The site on this target, a LuxR family transcriptional regulator from Actinomycetes, poses a problem of mixed chemistry. Its strands and loops expose isoleucine, valine, proline and tryptophan side chains among glutamates and an arginine, so a binder has to cover greasy surface while accommodating the charges beside it.

Target sequence: MRRKTSLTALARHELEHAMSAASGRSAATVQGGHDRMLRQTVIGIRAGESLKVGESPSEATLQVLTGRVILHSGGRQSPGWIGDLLIVPDAPHSLEAVENSAVLLTVAKRMPALPDLVLAAASDAGLQ

Starting antibody Fv: VH: EVTLKESGPALVKPTQTLTLTCTFSGFSLSTKGMYFGWIRQPPGKALEWLANIYNSNFKVYNPSLKNRLTISKDTSKNQVVLTMTNMDPVDTATYYCARLYDGSFDVWGQGTMVTVSS VL: DIQMTQSPSSLSASVGDRVTITCLASEDIHNYLAWYQQKPGKAPKLLIYAASKLQSGVPSRFSGSGSGTDYTLTISSLQPEDFATYYCQQDRGWSPTFGGGTKVEIK

Modelled complex:
Amino acid sequence: MRRKTSLTALARHELEHAMSAASGRSAATVQGGHDRMLRQTVIGIRAGESLKVGESPSEATLQVLTGRVILHSGGRQSPGWIGDLLIVPDAPHSLEAVENSAVLLTVAKRMPALPDLVLAAASDAGLQ
Amino acid sequence: EVTLKESGPALVKPTQTLTLTCTFSGFSLSTKGMYFGWIRQPPGKALEWLANIYNSNFKVYNPSLKNRLTISKDTSKNQVVLTMTNMDPVDTATYYCARLYDGSFDVWGQGTMVTVSS
Amino acid sequence: DIQMTQSPSSLSASVGDRVTITCLASEDIHNYLAWYQQKPGKAPKLLIYAASKLQSGVPSRFSGSGSGTDYTLTISSLQPEDFATYYCQQDRGWSPTFGGGTKVEIK
């Protein structure tokens, strides 16, 4: 049986904790682990706080669960609010909460440096 | 604790450019996310939002006025500046600056009356 | 652009009355709504944010309710200092808009 998680409830919980935390943020991993390529983390961020988001080189998205954020990268600004999906660029970036906010960060870790031969063989066979 | 004060001309002629300055005082150095907006109110009429500034790189304007408005912030001078081009008598209003906190305007200046006439 | 229809535009009431003011949004605003009080010659004052949360220092006779497109400000027992104009404001998107205002007058 697979577990399910209420992102709405977790967002409220993490945001409430973030509002009282010294750092102004709080996070809970919903999905992930050492041997997993997909990691999903709910992050609560108190209004006015910023945090460094994403790890290069990786693929990542931010879904805004509540509130309002600005994703800063390379001098560009990507605003987002409830219901938006932001694509995290493959460069240093920060997330600013312009009001009390919660986001779902999804990261697809690149595979460990396995032999390129294995990946090429899968590609040649029409496998991803 | 945080106070805001608008300054600028009381009288502007049609076609001229209005420049308004909002000066902040009493805010704490620990305050993060210094976000601000401008709102106007024609005599006897409703409030009309003009612009918000979140940081020097992100600004949002009322879509019906965006070609006429410029907002900027200088935190070293504790100032936000609004510029509105091509003024017209219909732009006669009290102009307010306000602090934007957690999605709402929680601190307002006293307002400055700007009259646009020949 | 989200339009806010505020009603009534004015009302007359006596001290002690329960007063309700409504705002209708042109689309779902997900409780991104604030209420302001404005007295003549003064700047607006924030009363309610996030549809139902009371701003610090605002008397508990003020309350906000609603969801979706329909929102209400209630004054449970009107006081002499409550005769003013009230505005709602949505902030769902990045472009806030205000309602037309409701003037609350002495009957």

All structures and binding outcomes here are computed predictions, and none has been measured. Numbering is sequential along each chain and follows no antibody scheme. Binder residues are marked VH or VL, and residues with no chain label belong to the target.

Trial 1 combines VH lysine 32 to arginine, VH phenylalanine 58 to histidine and VL glycine 93 to leucine. When these are introduced into the starting design, predicted binding declines sharply. Originally, VH Lys32 forms a salt bridge with Glu49, VH Phe58 rests on Ile70 and Pro79, and the VL Gly93 backbone hydrogen-bonds to Arg68. The variant cannot be placed reliably on the target, and no single substitution can be blamed.

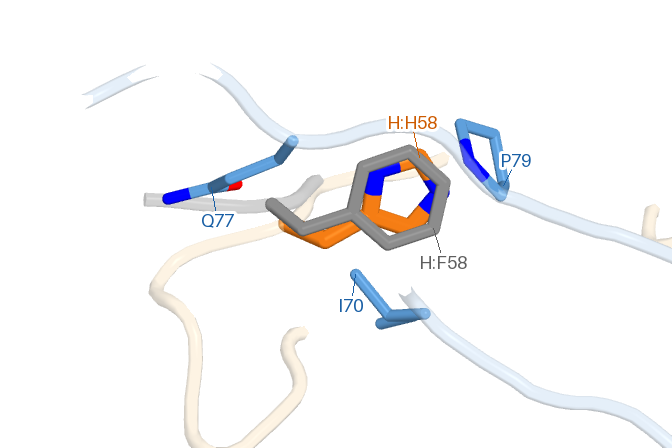
VH phenylalanine 58 to histidine, with the old side chain gray, the new one orange, and target Ile70, Gln77 and Pro79 blue. In every panel, a dashed line is a polar contact in that particular model; the text goes by what most predictions agree on, which may be fewer bonds.

Given VH phenylalanine 58 to leucine alone in trial 2, binding is expected to be greatly diminished. No dependable complex emerges. Since leucine is also hydrophobic, the Ile70 and Pro79 patch probably suits the size and flat face of the phenyl ring in CDR-H2.

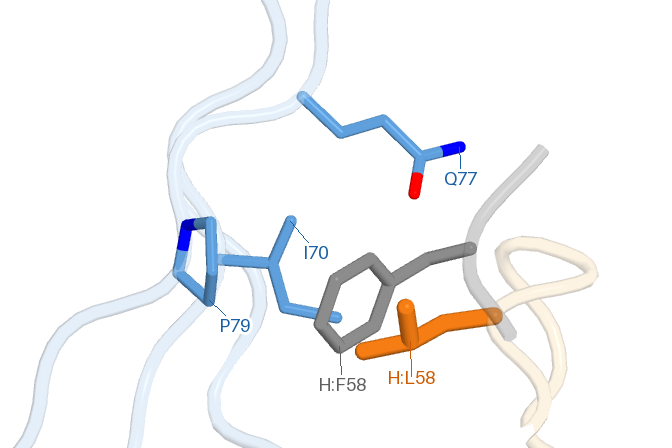
VH phenylalanine 58 to leucine, beside target Ile70, Gln77 and Pro79.

After VH glycine 33 to glutamine and VL tyrosine 32 to glutamate in trial 3, predicted affinity is much lower. VH Gly33 only grazes Gly48, while VL Tyr32 in CDR-L1 lies against Trp81 and Ile82. Trading that ring for a charge plausibly costs hydrophobic packing, but the variant's binding mode is uncertain and the glutamine may contribute.

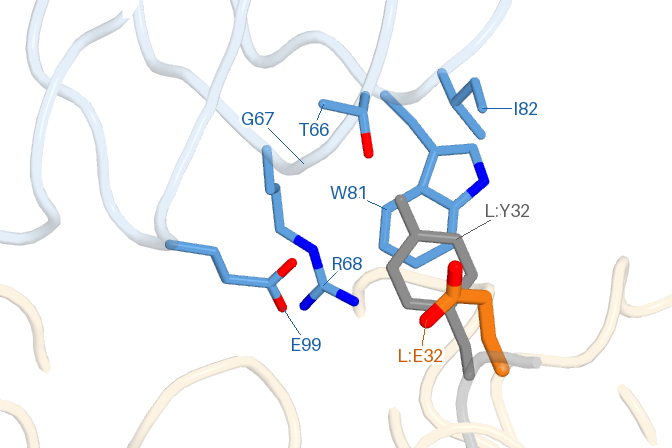
VL tyrosine 32 to glutamate, with target Arg68, Trp81, Ile82 and Glu99.

Applied to the starting design in trial 4, VH tyrosine 35 to histidine is predicted to be beneficial. This CDR-H1 tyrosine hydrogen-bonds to Glu96 and leans on Glu96 and Val98. Histidine keeps the Val98 packing and bonds to the Val98 backbone, suggesting that a smaller polar ring fits better. Glu96 meanwhile switches partners from VH Asn55 to VH Ser56. This variant becomes the running best.

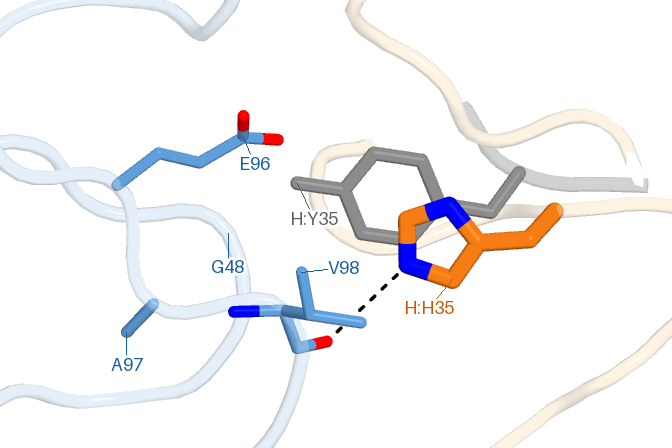
VH tyrosine 35 to histidine, near target Glu96, Ala97 and Val98.

When trial 5 introduces VH asparagine 55 to serine and VH serine 56 to glutamine into the running best, modelled binding improves. VH Ser55 takes over the hydrogen bond to Glu96. The longer VH Gln56 hydrogen-bonds to Ser50, lies along His72 and Glu96, and bonds through its backbone to Gln77. VH Tyr54 also gains contact with Ile70. Together these gains appear to outweigh the loss of the salt bridge between VH Lys32 and Glu49, and both substitutions are kept.

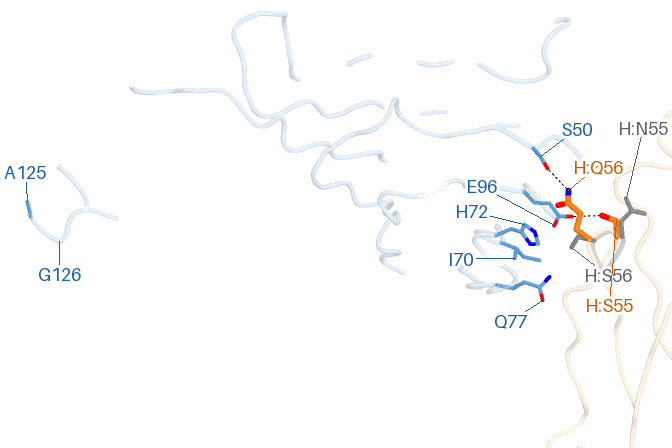
VH serine 56 to glutamine and VH asparagine 55 to serine, with target Ser50, His72, Gln77 and Glu96.

Given VH glycine 33 to valine, VH glycine 103 to threonine and VL arginine 92 to phenylalanine in trial 6, weaker binding is expected. VH Val33 meets Ala47, VH Thr103 stays marginal, and VL Phe92 adds Ile82 to the existing Trp81 contact. The Glu49 salt bridge returns too. However, VH Tyr54 leaves Ile70 and VH Ser55 loses its bond to Glu96, which may matter more. None of these substitutions is kept.

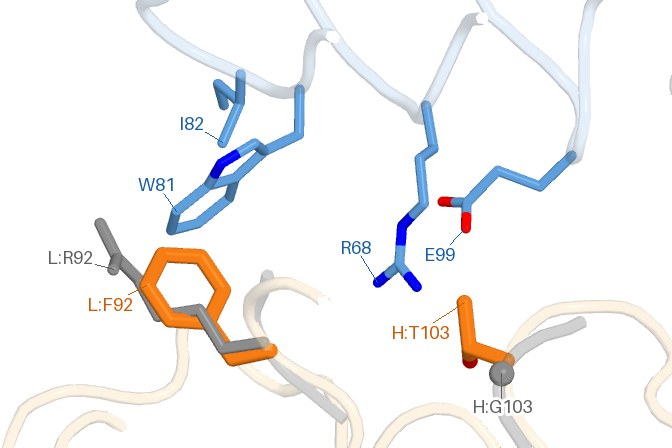
VL arginine 92 to phenylalanine and VH glycine 103 to threonine, with target Arg68, Trp81, Ile82 and Glu99.

After VH glutamine 56 to serine, VH serine 104 to alanine and VL serine 52 to aspartate in trial 7, computed affinity is lower. VH Ser56 offers a hydrogen bond to Glu96 in place of the glutamine's wider network, and VH Tyr54 loses Ile70. The other two positions make no lasting target contact before or after, so VH position 56 is the likeliest cause.

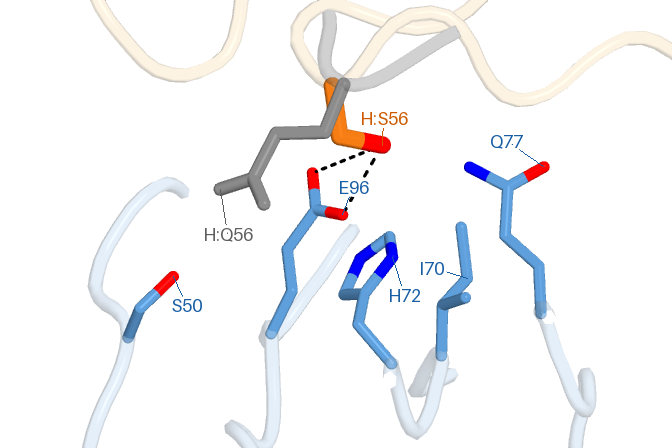
VH glutamine 56 to serine, among target Ser50, Ile70, His72, Gln77 and Glu96.

Applied alone in trial 8, VH aspartate 102 to alanine is predicted to be roughly neutral. This CDR-H3 aspartate sits close to the like charge of Glu99, whereas alanine just brushes that residue. Removing the apparent repulsion brings no clear gain, and the running best stands.

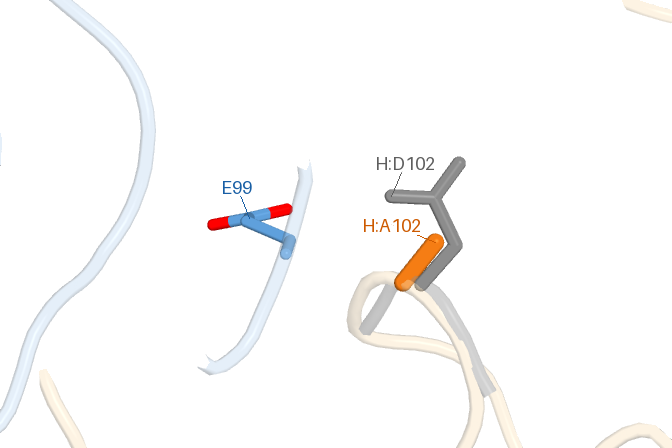
VH aspartate 102 to alanine, next to target Glu99.

When VH glutamine 56 to serine is introduced by itself in trial 9, predicted binding declines. Serine again bonds to Glu96 but gives up Ser50, His72 and Gln77. This isolates a contribution from the glutamine, probably because its length lets it span the neighbouring strands.

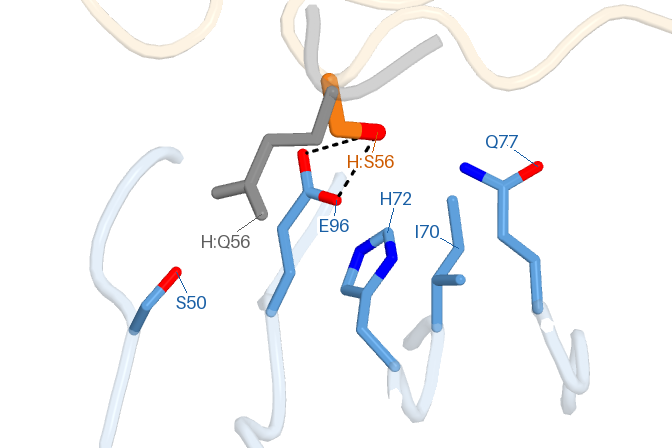
VH glutamine 56 to serine, facing target Ser50, His72, Gln77 and Glu96.

Given VH histidine 35 to tyrosine in trial 10, the expectation is diminished binding. Tyrosine recovers its bond to Glu96, and other hydrogen bonds appear elsewhere, but VH Gln56 loses its hold on Ser50, Gln77 and Glu96. VL Asp91 also comes near the like charge of Glu99. The larger ring seems to disturb more than it adds, so histidine stays.

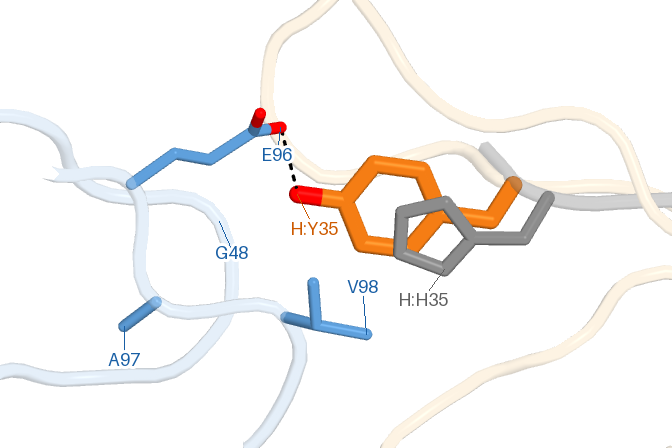
VH histidine 35 to tyrosine, near target Glu96, Ala97 and Val98.

After VH aspartate 102 to alanine, VL aspartate 91 to serine and VL serine 95 to valine in trial 11, predicted affinity is higher. VH Ala102 now sits against Glu99, VL Ser91 retains the backbone hydrogen bond to Arg68, and VL position 95 still has no stable target contact. Less negative charge around Glu99 is a plausible explanation. Because the alanine alone is about neutral, the gain probably needs one or both VL changes. All three are carried forward.

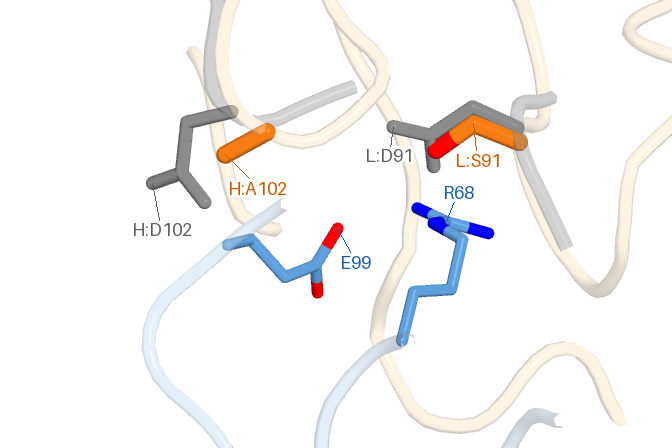
VL aspartate 91 to serine and VH aspartate 102 to alanine, with target Arg68 and Glu99.

When trial 12 brings in VH asparagine 57 to tyrosine, VH phenylalanine 58 to tyrosine and VL glycine 93 to glutamine, modelled binding falls steeply. Beforehand, VH Asn57 skims Gln77, VH Phe58 covers Ile70, Gln77 and Pro79, and the VL Gly93 backbone bonds to Arg68. Each substitution adds bulk, so crowding is possible, but there is no trustworthy structure to show it.

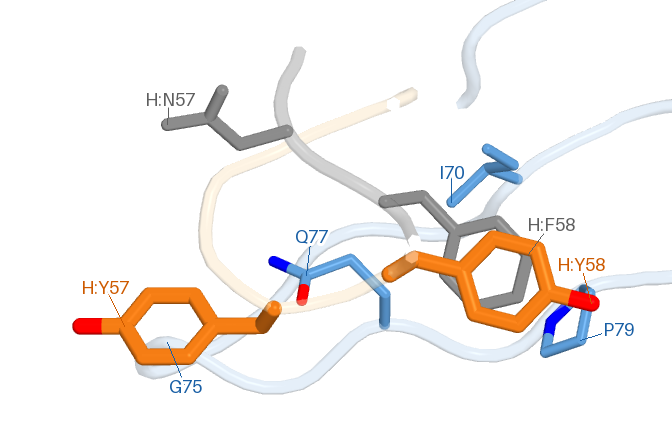
VH phenylalanine 58 to tyrosine and VH asparagine 57 to tyrosine, beside target Ile70, Gln77 and Pro79.

Given VH histidine 35 to phenylalanine in trial 13, far weaker binding is expected. Phenylalanine still contacts Val98 but cannot hydrogen-bond to its backbone. VH Gln56 also loses Ser50 and Glu96, and VH Phe58 loses Gln77. As with tyrosine, a larger ring here appears to unsettle CDR-H2.

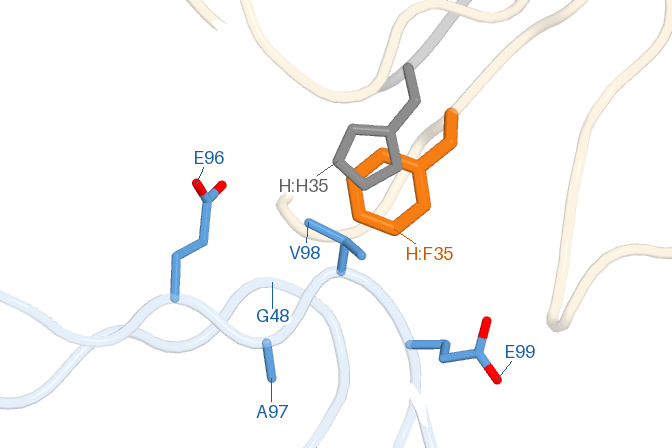
VH histidine 35 to phenylalanine, near target Glu96, Val98 and Glu99.

After VH histidine 35 to asparagine, VH glutamine 56 to serine and VL tyrosine 32 to asparagine in trial 14, computed affinity is much lower. VH Asn35 hardly reaches Val98, and VH Ser56 falls back on Glu96. In the running best, VL Tyr32 lies against Arg68 and Trp81 and bonds to Glu99, whereas asparagine only grazes the first two. Shortening these side chains probably causes cumulative losses.

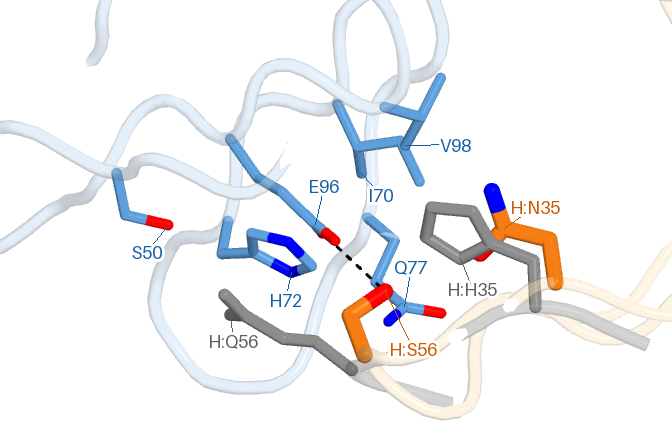
VH glutamine 56 to serine and VH histidine 35 to asparagine, with target Ser50, His72, Glu96 and Val98.

Applied alone in trial 15, VL tyrosine 32 to asparagine is predicted to be detrimental. The contacts with Arg68, Trp81 and Glu99 vanish, presumably because asparagine is too short and has no ring. The decline is smaller than in trial 14, which suggests that the VH substitutions there add to the damage.

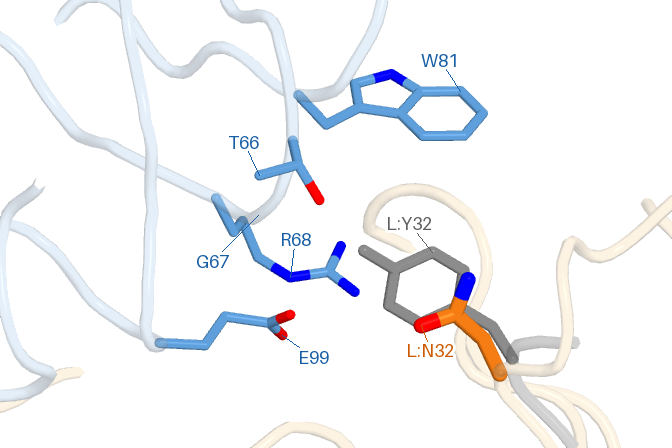
VL tyrosine 32 to asparagine, facing target Arg68, Trp81 and Glu99.

When trial 16 introduces VH tyrosine 54 to leucine, VH phenylalanine 58 to methionine and VH glycine 103 to asparagine, predicted binding declines greatly. VH Leu54 keeps Val98 but misses Ile70, VH Met58 touches the same residues as the phenylalanine, and VH Asn103 gains a hydrogen bond to Glu99. Among other shifts, VH Gln56 loses its bond to Gln77 and VL Tyr32 leaves Trp81. Loss of aromatic cover over Ile70 may be responsible, though the mixed contact changes do not fully explain so large a drop.

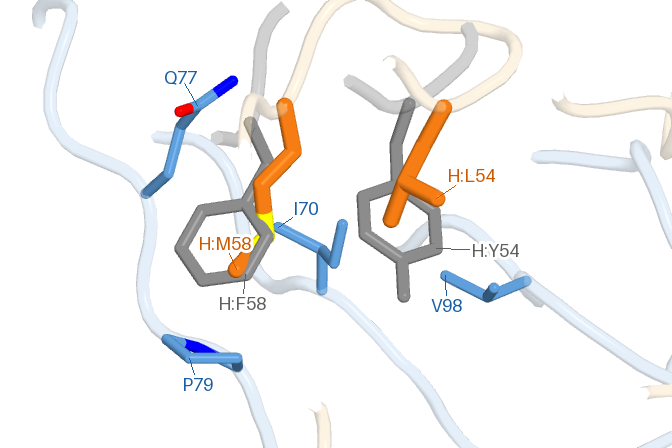
VH phenylalanine 58 to methionine and VH tyrosine 54 to leucine, with target Ile70, Gln77, Pro79 and Val98.

The best design overall comes from trial 11 and is predicted to bind far better than the start, with a confidently modelled interface. It carries VH His35, VH Ser55, VH Gln56, VH Ala102, VL Ser91 and VL Val95.

Final design: VH: EVTLKESGPALVKPTQTLTLTCTFSGFSLSTKGMHFGWIRQPPGKALEWLANIYSQNFKVYNPSLKNRLTISKDTSKNQVVLTMTNMDPVDTATYYCARLYAGSFDVWGQGTMVTVSS VL: DIQMTQSPSSLSASVGDRVTITCLASEDIHNYLAWYQQKPGKAPKLLIYAASKLQSGVPSRFSGSGSGTDYTLTISSLQPEDFATYYCQQSRGWVPTFGGGTKVEIK

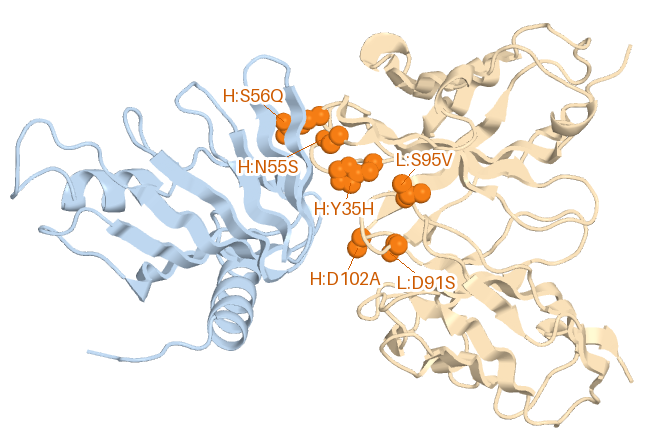
The whole final complex, with the target pale blue, the binder pale orange and the side chains that differ from the start as orange spheres.

For this target, the predictions favor aromatic cover on the exposed hydrophobic residues, especially VH Phe58 over Ile70 and Pro79 and VL Tyr32 against Trp81 and neighbouring Arg68. VH Tyr54 and VL Trp94 extend that cover to Val98, although neither is tested alone. Polar side chains do best when their reach matches the site: a compact histidine at VH 35 for the Val98 backbone, and a long glutamine at VH 56 for Ser50, His72 and Glu96. The backbones of VL Ser91 and VL Gly93 hold Arg68. Small neutral residues at VH 102 and VL 91 are favored as a set with VL Val95.

The predictions argue against larger rings at VH 35, shorter side chains at VH 56 or VL 32, and replacing VH Phe58. Enlarging the glycines at VH 33, VH 103 and VL 93 also looks risky, though that evidence comes only from combined substitutions.